# Changes to a minibinder for an AraC-type DNA-binding domain

The target was an AraC-type DNA-binding domain-containing protein from Eubacteriales, possibly just one domain of it.

Target sequence: MSRPYLSAKFSREAGISLTDFILKQKTEEAKRLLRCSDKSAAAISSYLGFSSQSHFSRVFRKYSGKTPAGYRDKYQR

Starting binder sequence: SLLFKFVRLGIGAFNASGIHPSMSFDEILEVATKIILKQLEKIKKAGVPEEDYEEYLGYFILVLFEVLKSAGIKISPEEKEKAEKIFLERYKQ

This is the structural model for those sequences.
């Protein structure tokens, strides 16, 4: 099966692209780390496999609506 | 679904793999091959029908390429095709 075919099939069945699905999954794990630990945004970014903290912060804001710091301030236990 | 479960597991496995920008393409392929074969063993144990295995392999390859992109690792179209051929050959063994 070709990559374009599988990518399109995933989008139809999941209702979102595979790329968005991956980034949403990373964002959910980031939310957990922000609530449940004192790990820095840099450490979380590295742990989740982002090439830079700025890329992580953009993705996190896109899928959560908040900066990592703002999310931690509101939801940290 | 089982597909979404195994896609999530694949994402986690590649993130934990130690793949990073200073690795050569061949080093990346060696690590990725081991992870993909482990994920295929997991789908076999979970009772995924054999007719679906090639589809799951395709999704694990797509996940790999997205993880590399997120890590800032650029792979040429030629390198992507080489990787796919290698994973398919190893899968059939």
């Amino acid at each position: 099966m070709s990559r374009p075919y599988l990518s399109a099939k995933f989008s139809r069945e999941a209702g979102i692209s595979l790329t968005d699905f991956i980034l949403k999954q990373k964002t959910e794990e980031a939310k957990r780390l922000l609530r449940c630990s004192d790990k820095s945004a840099a450490a979380i970014s590295s742990y989740l496999g982002f090439s830079s903290q700025s890329h992580f912060s953009r993705v996190f804001r896109k899928y959560s609506g908040k900066t990592p710091a703002g999310y931690r301030d509101k939801y940290q236990r | 679904s089982l597909l979404f479960k195994f896609v999530r597991l694949g994402i986690g496995a590649f993130n934990a793999s130690g793949i990073h920008p200073s690795m050569s393409f061949d080093e990346i392929l060696e690590v990725a091959t081991k992870i993909i074969l482990k994920q295929l063993e997991k789908i076999k144990k979970a009772g995924v029908p054999e007719e679906d295995y090639e589809e799951y392999l395709g999704y694990f390859i797509l996940v790999l390429f997205e993880v590399l992109k997120s890590a800032g690792i650029k792979i040429s179209p030629e390198e992507k095709e080489k990787a796919e051929k290698i994973f398919l050959e190893r899968y059939k063994q």

All structures here were predicted, and every binding outcome was computed from them rather than measured.

## Design 1: N15D

With N15D, the binder's predicted affinity was raised relative to the starting design. N15, in the binder's first helix, had only grazed target K26, L48 and G49. Aspartate is about the same size as asparagine but negatively charged, and it formed a salt bridge with K26, the likely source of the gain. This design became the baseline.

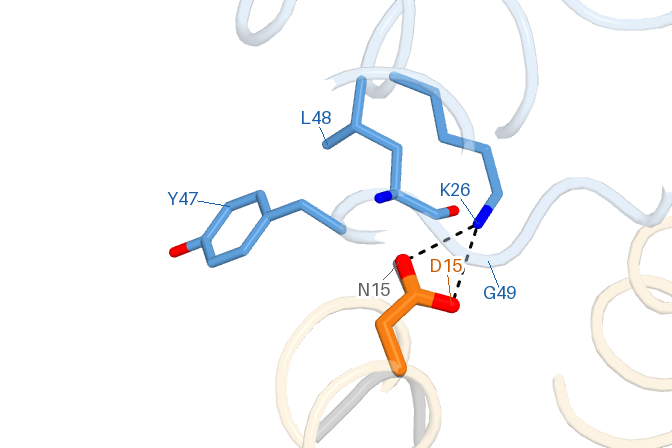
Close-up of N15D near target K26, Y47, L48 and G49, with the old side chain in gray, the new one in orange and target residues in blue. Here and below, any dashes link polar atoms that lie close in one sampled model; only those that persist from model to model count as bonds in the text.

## Design 2: E55D/G58S

After E55D/G58S, predicted affinity for the target worsened sharply. Both positions lie in binder helix 3. E55 had rested against target M1 and formed a salt bridge with K9. D55 kept the charge but, being one carbon shorter, held neither contact and only brushed target L6. Position 58 skimmed L6 as either glycine or serine. Binder L62 also lost its contact with L6, and binder K80 with target R3.

Shorter reach at 55 was a plausible cause, though the added side chain at 58 could also have disturbed the fit. The baseline stayed at N15D.

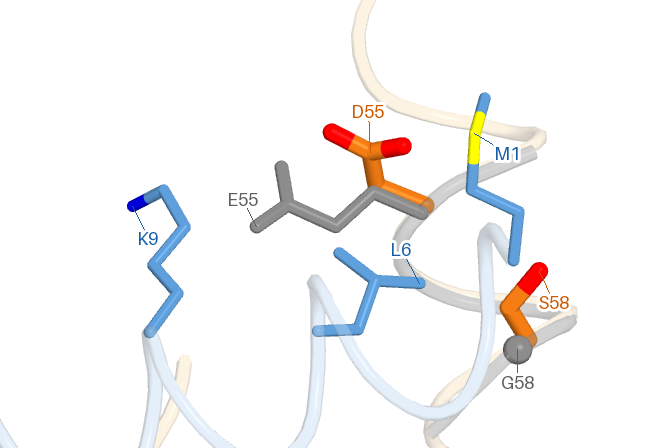
Close-up of E55D/G58S with target M1, L6 and K9.

## Design 3: D15P/E55I

The predicted change in binding for D15P/E55I was a large decrease. P15 gave up the salt bridge to target K26 and lay only loosely near Y47 and L48. Proline also lacks the backbone NH used in helical hydrogen bonding, so it may have strained helix 1. I55 lost the hold on target M1 and K9 and found no lasting replacement. Either change could have been costly, and neither was kept.

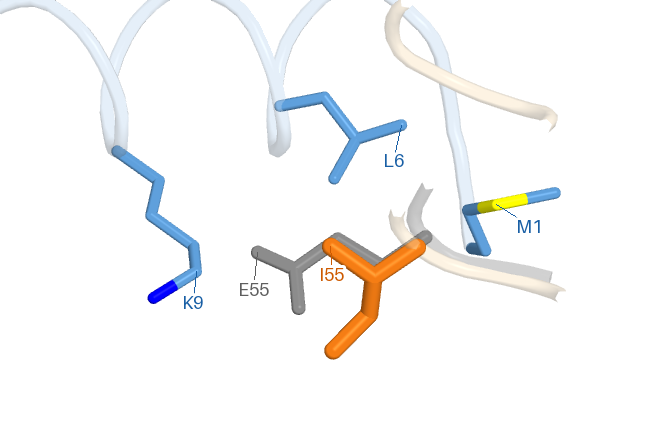
Close-up of E55I with target M1, L6 and K9.

## Design 4: V7I/V67E

In the prediction, V7I/V67E appeared to help binding. V7, in binder helix 1, had contacted only target F21, whereas the slightly larger I7 also reached F10 and L18 in the same hydrophobic patch. In helix 3, V67 had hardly met target G49, and E67 now formed a salt bridge with K26. Binder D15 also settled against target L48.

Both changes suited their surroundings, but their contributions could not be separated. The baseline became V7I/N15D/V67E.

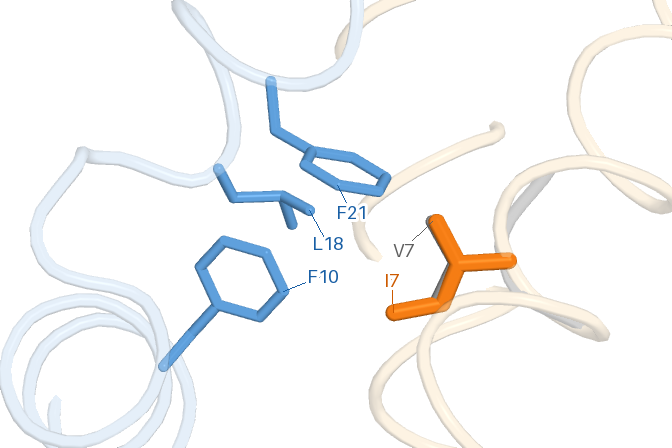
Close-up of V7I with target F10, L18 and F21.

## Design 5: D15I/Y59N

For predicted binding, D15I/Y59N was very harmful. The complex could not be modelled with confidence, so only the old contacts offered clues. D15 had paired with target K26 and touched L48, and isoleucine cannot form that salt bridge. Y59, in binder helix 3, had lain against target L6 and F10 while hydrogen bonding to the backbone of both. Asparagine is polar but probably too short to do the same, and it has no ring to cover those residues. The loss could not be assigned to one change, and the baseline stood.

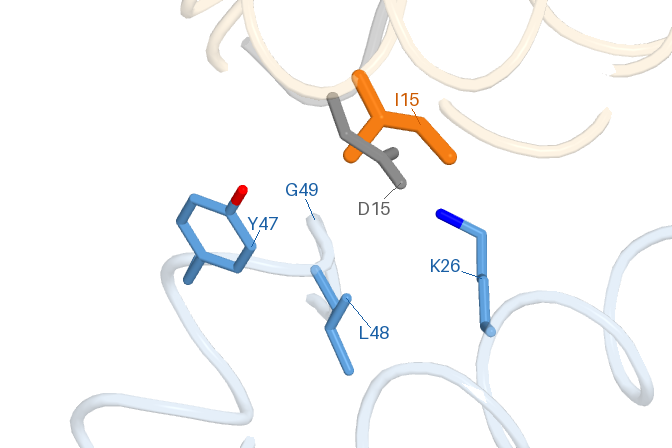
Close-up of D15I, laid onto the earlier design's pose, with target K26, Y47, L48 and G49.

## Design 6: F4I/E55K

Carrying F4I/E55K, the design was predicted to be a weaker binder than the baseline. F4, early in binder helix 1, had covered target F10, A14 and F21. The smaller I4 kept the phenylalanines but no longer reached A14. K55 replaced the salt bridge to target K9 with a like charge and made only glancing contact with M1, L6 and K9.

Binder I11 gained contact with target F21, evidently too little to compensate. Reduced coverage and charge reversal were both reasonable explanations, and the pair was dropped.

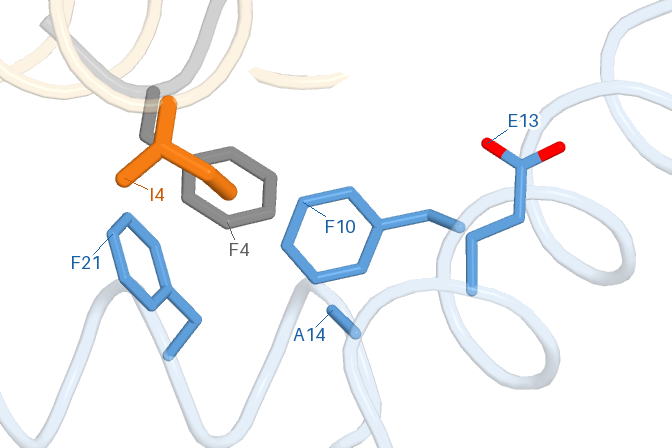
Close-up of F4I with target F10, E13, A14 and F21.

## Design 7: T33A/S70L

With T33A/S70L, modelled affinity rose above the baseline. Position 33, in binder helix 2, had no persistent contact with the target before or after. S70, in helix 3, had engaged target S51 through a backbone-to-backbone hydrogen bond. L70 kept it, added further backbone hydrogen bonding to S51, and nestled its side chain among target L23, K26, G49 and F50. Elsewhere, binder D15 gained target Y47 and binder I7 lost L18.

The contacts suggested that leucine filled a largely nonpolar site that serine had left open, although an indirect effect of T33A was not excluded. Both were carried forward, making the baseline V7I/N15D/T33A/V67E/S70L.

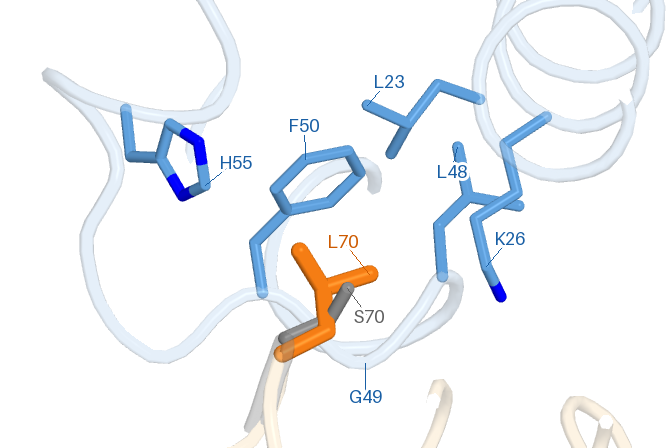
Close-up of S70L with target L23, K26, L48, G49, F50 and H55.

## Design 8: D15N/A46E

After D15N/A46E, predicted affinity was roughly maintained. N15 exchanged the salt bridge to target K26 for a hydrogen bond and stayed against Y47 and L48. Position 46, in binder helix 2, remained off the interface, and binder L70 lost some of its backbone hydrogen bonding to target S51.

Asparagine had fared worse than aspartate in the starting background, but there it had hardly engaged the target. Here it was better seated, and binder E67 offered K26 another acidic partner, which may have made the charge at 15 less important. The baseline was retained.

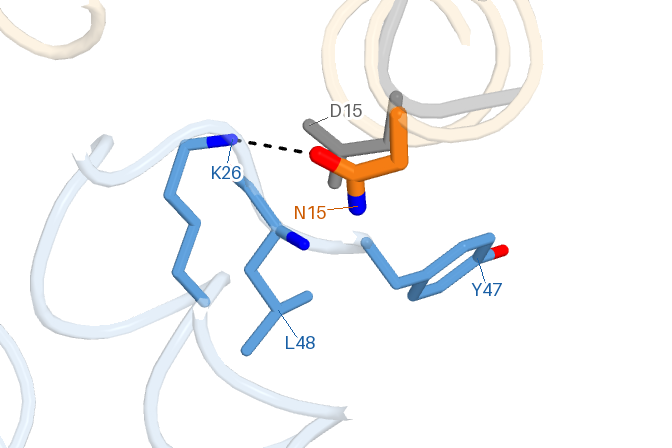
Close-up of D15N with target K26, Y47 and L48.

## Design 9: E55Y

The computed change in binding for E55Y was essentially none. Y55 gave up the salt bridge with target K9 but lay against M1, L6 and K9, while binder I7 regained target L18. A broad ring against nonpolar atoms, including the lysine's carbon chain, apparently made up for the lost charge pair. Position 55 therefore did not strictly need an acid. The two residues tolerated there, glutamate and tyrosine, both made steady contact with M1 and K9. The baseline kept E55.

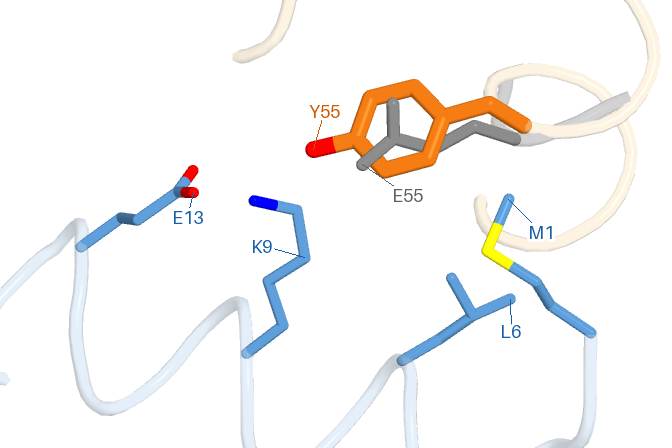
Close-up of E55Y with target M1, L6, K9 and E13.

## Design 10: D15T

In the prediction, D15T appeared neutral for binding. Threonine hydrogen bonded to target K26 in place of the salt bridge and preserved the contacts with Y47 and L48. As a lone change, it supported the reading from D15N/A46E that a small polar residue able to engage K26 was enough in this background. D15 stayed in the baseline.

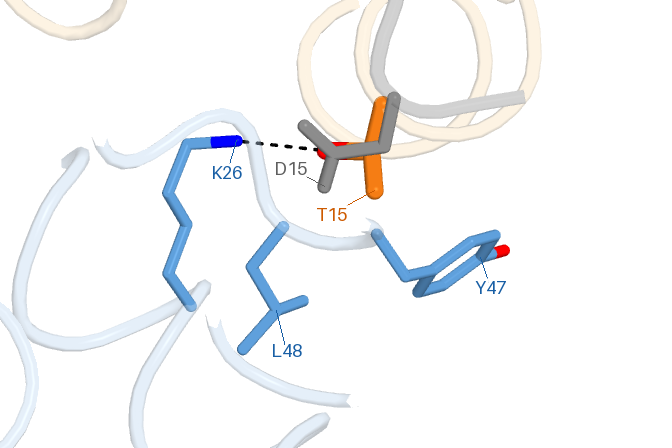
Close-up of D15T with target K26, Y47 and L48.

## Design 11: L62M/E67L

For predicted binding, L62M/E67L was of little consequence. In binder helix 3, L62 had sat against target R3, L6 and L18. The flexible, similarly nonpolar M62 kept these and added S7. L67 lost the salt bridge to target K26 and only skirted I22, K26 and G49.

Elsewhere, binder I7 and V63 gained contact with target L18, and binder E55 drew against K9. Binder D15 slipped off target Y47, and binder K80 and E84 lost their packing against R3. Gains and losses may have cancelled, or D15 may have been a sufficient partner for K26. Neither change was adopted.

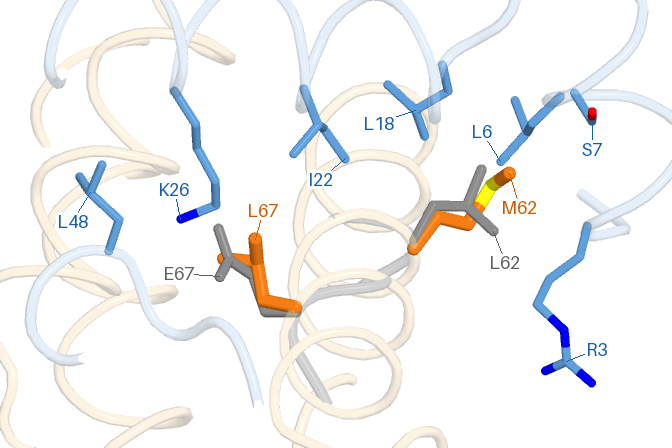
Close-up of L62M/E67L with target R3, L6, S7, L18, I22, K26 and L48.

## Design 12: K80R

Carrying K80R, the design was expected to bind about as well as the baseline. K80, in binder helix 4, had lain alongside target R3. R80 brought its positive charge close to that of R3, and binder E84 no longer packed against that arginine. These shifts looked unfavorable and did not explain the neutral result, unless this part of the interface contributed little. K80 was retained.

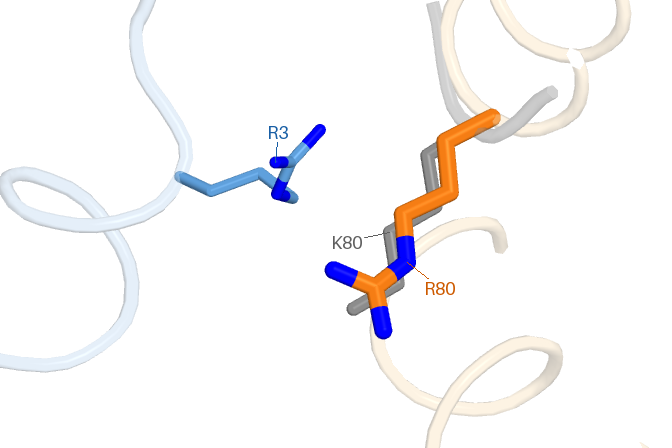
Close-up of K80R with target R3.

## Design 13: D15W

With D15W, predicted affinity fell below the baseline. The large ring spread over target Q25, K26, E29, Y47 and L48, but the salt bridge to K26 was gone with no hydrogen bond in its place. Binder I11 lost K26, and binder L70 lost target G49 and F50. Binder L62 gained target S7, and V63 gained L18.

Since threonine had been tolerated, losing the charge was unlikely to be the whole cause. Tryptophan probably crowded the site and unseated its neighbors while offering K26 no polar partner. The change was rejected.

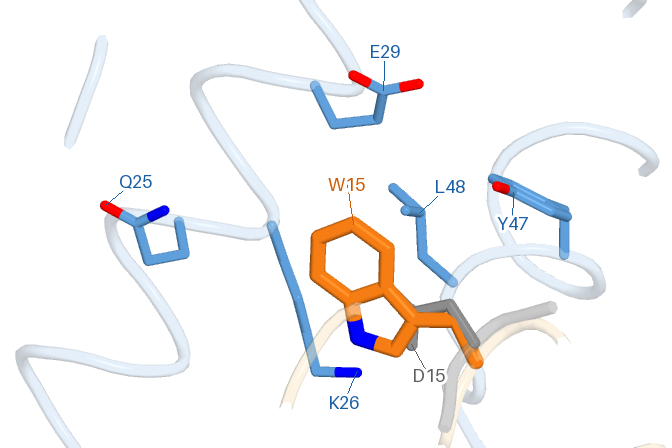
Close-up of D15W with target Q25, K26, E29, Y47 and L48.

## Design 14: L62R/A71G

After L62R/A71G, modelled affinity worsened. R62 hydrogen bonded to target S7 but abandoned leucine's contacts with R3, L6 and L18. Binder F65, K80 and E84 all lost their packing against R3 too. At position 71 in helix 3, glycine kept alanine's backbone hydrogen bond to target G49. New contacts from binder F4, I7 and E55 to target E13, L18 and K9, respectively, did not make up the difference.

A positive charge between nonpolar residues and beside R3 seemed a poor match, consistent with the earlier tolerance of methionine. Glycine could also have loosened the helix, so the cause remained uncertain. The baseline was unchanged.

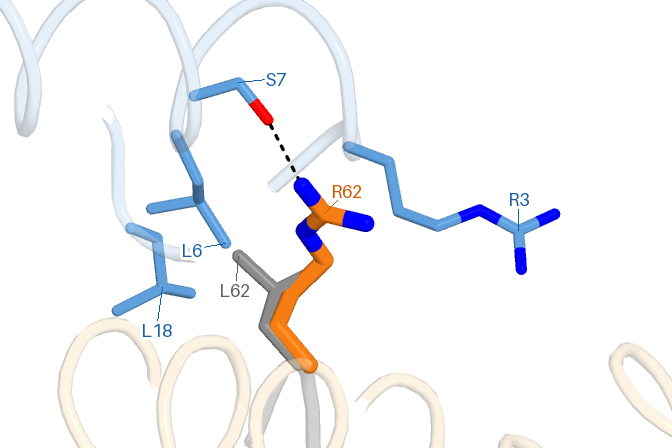
Close-up of L62R with target R3, L6, S7 and L18.

## Design 15: I11Q

The predicted change in binding for I11Q was a decrease. I11, in binder helix 1, had fitted among target F21, I22, Q25 and K26. Q11 retained only I22, adding a hydrogen bond to its backbone. Binder D15 lost target Y47, while binder I7 picked up L18. The hydrogen bond apparently did not repay the loss of nonpolar contact along this target helix, and I11 was kept.

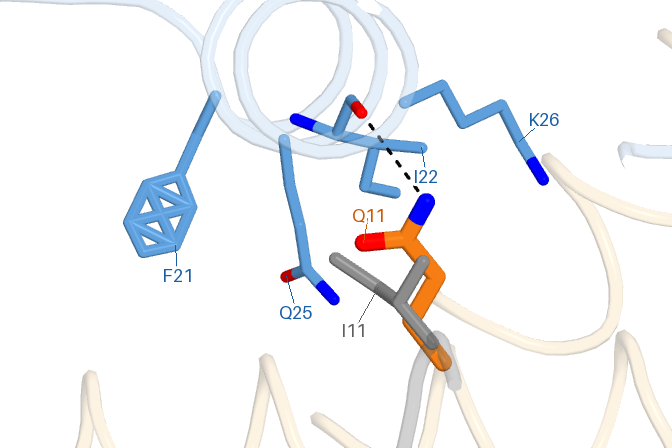
Close-up of I11Q with target F21, I22, Q25 and K26.

## Design 16: S17A/L70I

In the prediction, S17A/L70I seemed to make little difference to binding. Position 17, in binder helix 1, did not engage the target as either residue. I70 kept target L23, K26 and F50 and the backbone-to-backbone bond with S51, but lost G49 and the additional S51 hydrogen bonding. Binder E81 gained a salt bridge to target R3 and binder I7 reached L18, while binder I11 and D15 lost target K26 and Y47, respectively.

The site at 70 seemed to accept either branched hydrophobic side chain. The baseline kept S17 and L70.

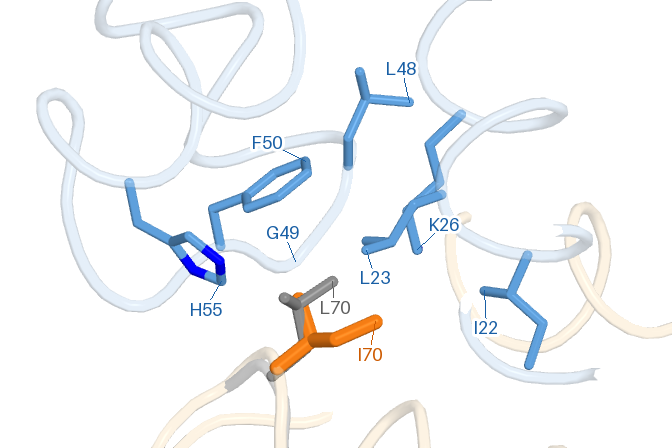
Close-up of L70I with target I22, L23, K26, L48, G49, F50 and H55.

## Design 17: F4Y

For predicted binding, F4Y was inconsequential. The ring still covered target F10, A14 and F21, and Y4 added a hydrogen bond to the backbone of A14. A new hydrogen bond often just replaces one to water, which may explain the lack of gain. F4 remained in the baseline.

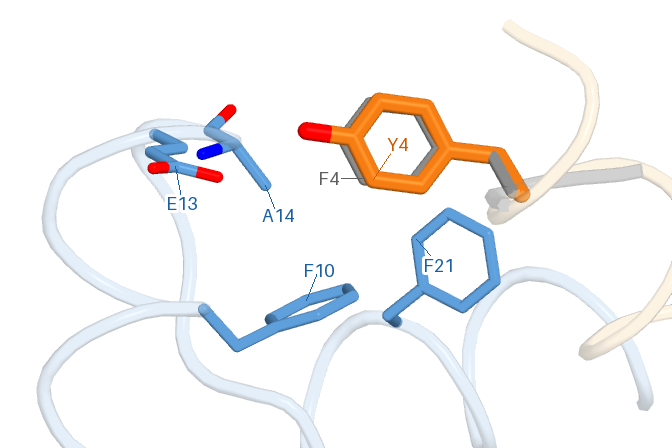
Close-up of F4Y with target F10, E13, A14 and F21.

## Design 18: I7K/Y59E

Carrying I7K/Y59E, the design was predicted to be a far weaker binder than the baseline. No reliable arrangement of the complex emerged. I7 had contacted target F10 and F21, and Y59 had covered L6 and F10 while hydrogen bonding to their backbone. Both changes put charges against this hydrophobic patch, where shedding water would be costly.

Both designs that replaced Y59 had now lost a dependable binding arrangement. That suggested an anchoring role, though each carried a second change. The baseline held.

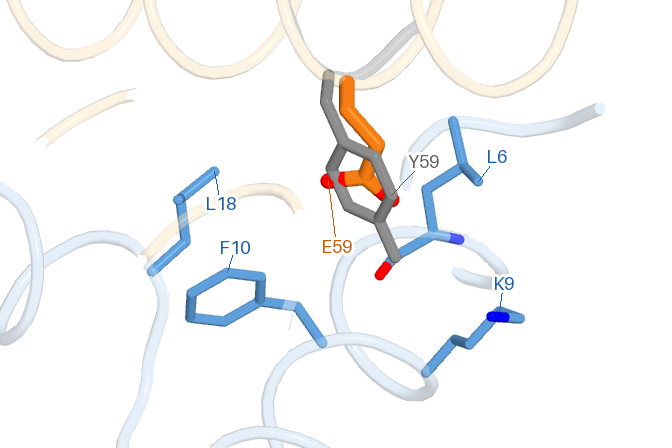
Close-up of Y59E, laid onto the earlier design's pose, with target L6, K9, F10 and L18.

## Design 19: I7F

With I7F, predicted affinity was lowered relative to the baseline. F7 kept isoleucine's contacts with target F10 and F21 and added L18, and binder L62 gained target S7. However, binder Y59 lost its hydrogen bonds to the backbone of target L6 and F10, and binder L70 lost some backbone bonding to S51. The ring was probably too bulky for the space, shifting the binder at the expense of those bonds. I7 was retained.

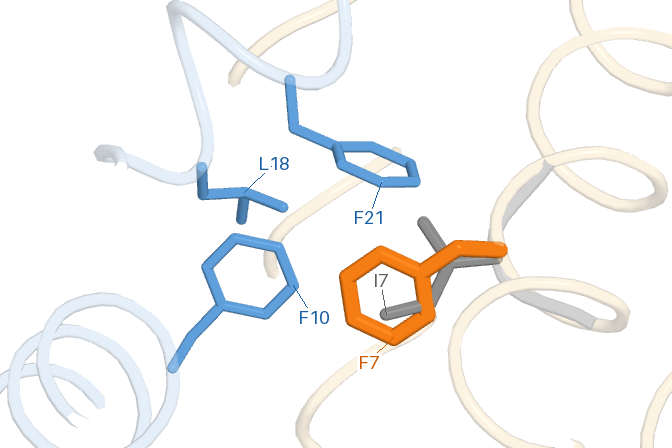
Close-up of I7F with target F10, L18 and F21.

## Final design: V7I/N15D/T33A/V67E/S70L

Design 7 was the best overall. It was predicted to bind far better than the starting design, and its interface was modelled with confidence.

Final binder sequence: SLLFKFIRLGIGAFDASGIHPSMSFDEILEVAAKIILKQLEKIKKAGVPEEDYEEYLGYFILVLFEELKLAGIKISPEEKEKAEKIFLERYKQ

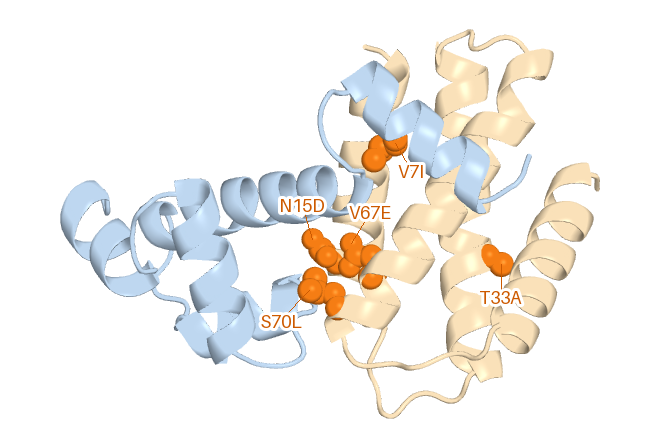
The whole final complex, with the target in pale blue, the binder in pale orange and side chains that differ from the start as orange spheres.

## What the predictions favor against this target

Binder helices 1 and 3 carried most of the interface. Against the target's hydrophobic surface of L6, F10, L18, F21 and I22, the predictions favored nonpolar side chains of the right size: F or Y at binder position 4, I at 7 and 11, and L or M at 62. Binder Y59 looked worth preserving for both its ring and its hydrogen bonds to the target backbone. Binder R8, V63, F65 and E66 also made contact but were never varied.

Around target K26, the predictions favored a small polar residue at binder position 15, with D helping early and N or T comparable later. E67 supplied another salt bridge, though it appeared replaceable. At binder position 70, L or I filled the site by target L23 and F50, while the backbone at 70 and 71 bonded to target S51 and G49. Binder position 55 suited E or Y, which both reached target M1 and K9. In helix 4, binder K80 and E84 flanked target R3, but their packing seemed less critical.

The predictions disfavored excess bulk at 7 or 15 and glutamine in place of I11. Paired changes also cautioned against charges at 7, 59 or 62, proline or isoleucine at 15, and residues at 55 that lose hold of target K9. An added contact or hydrogen bond was no advantage in the models when it came at the cost of the fit around it.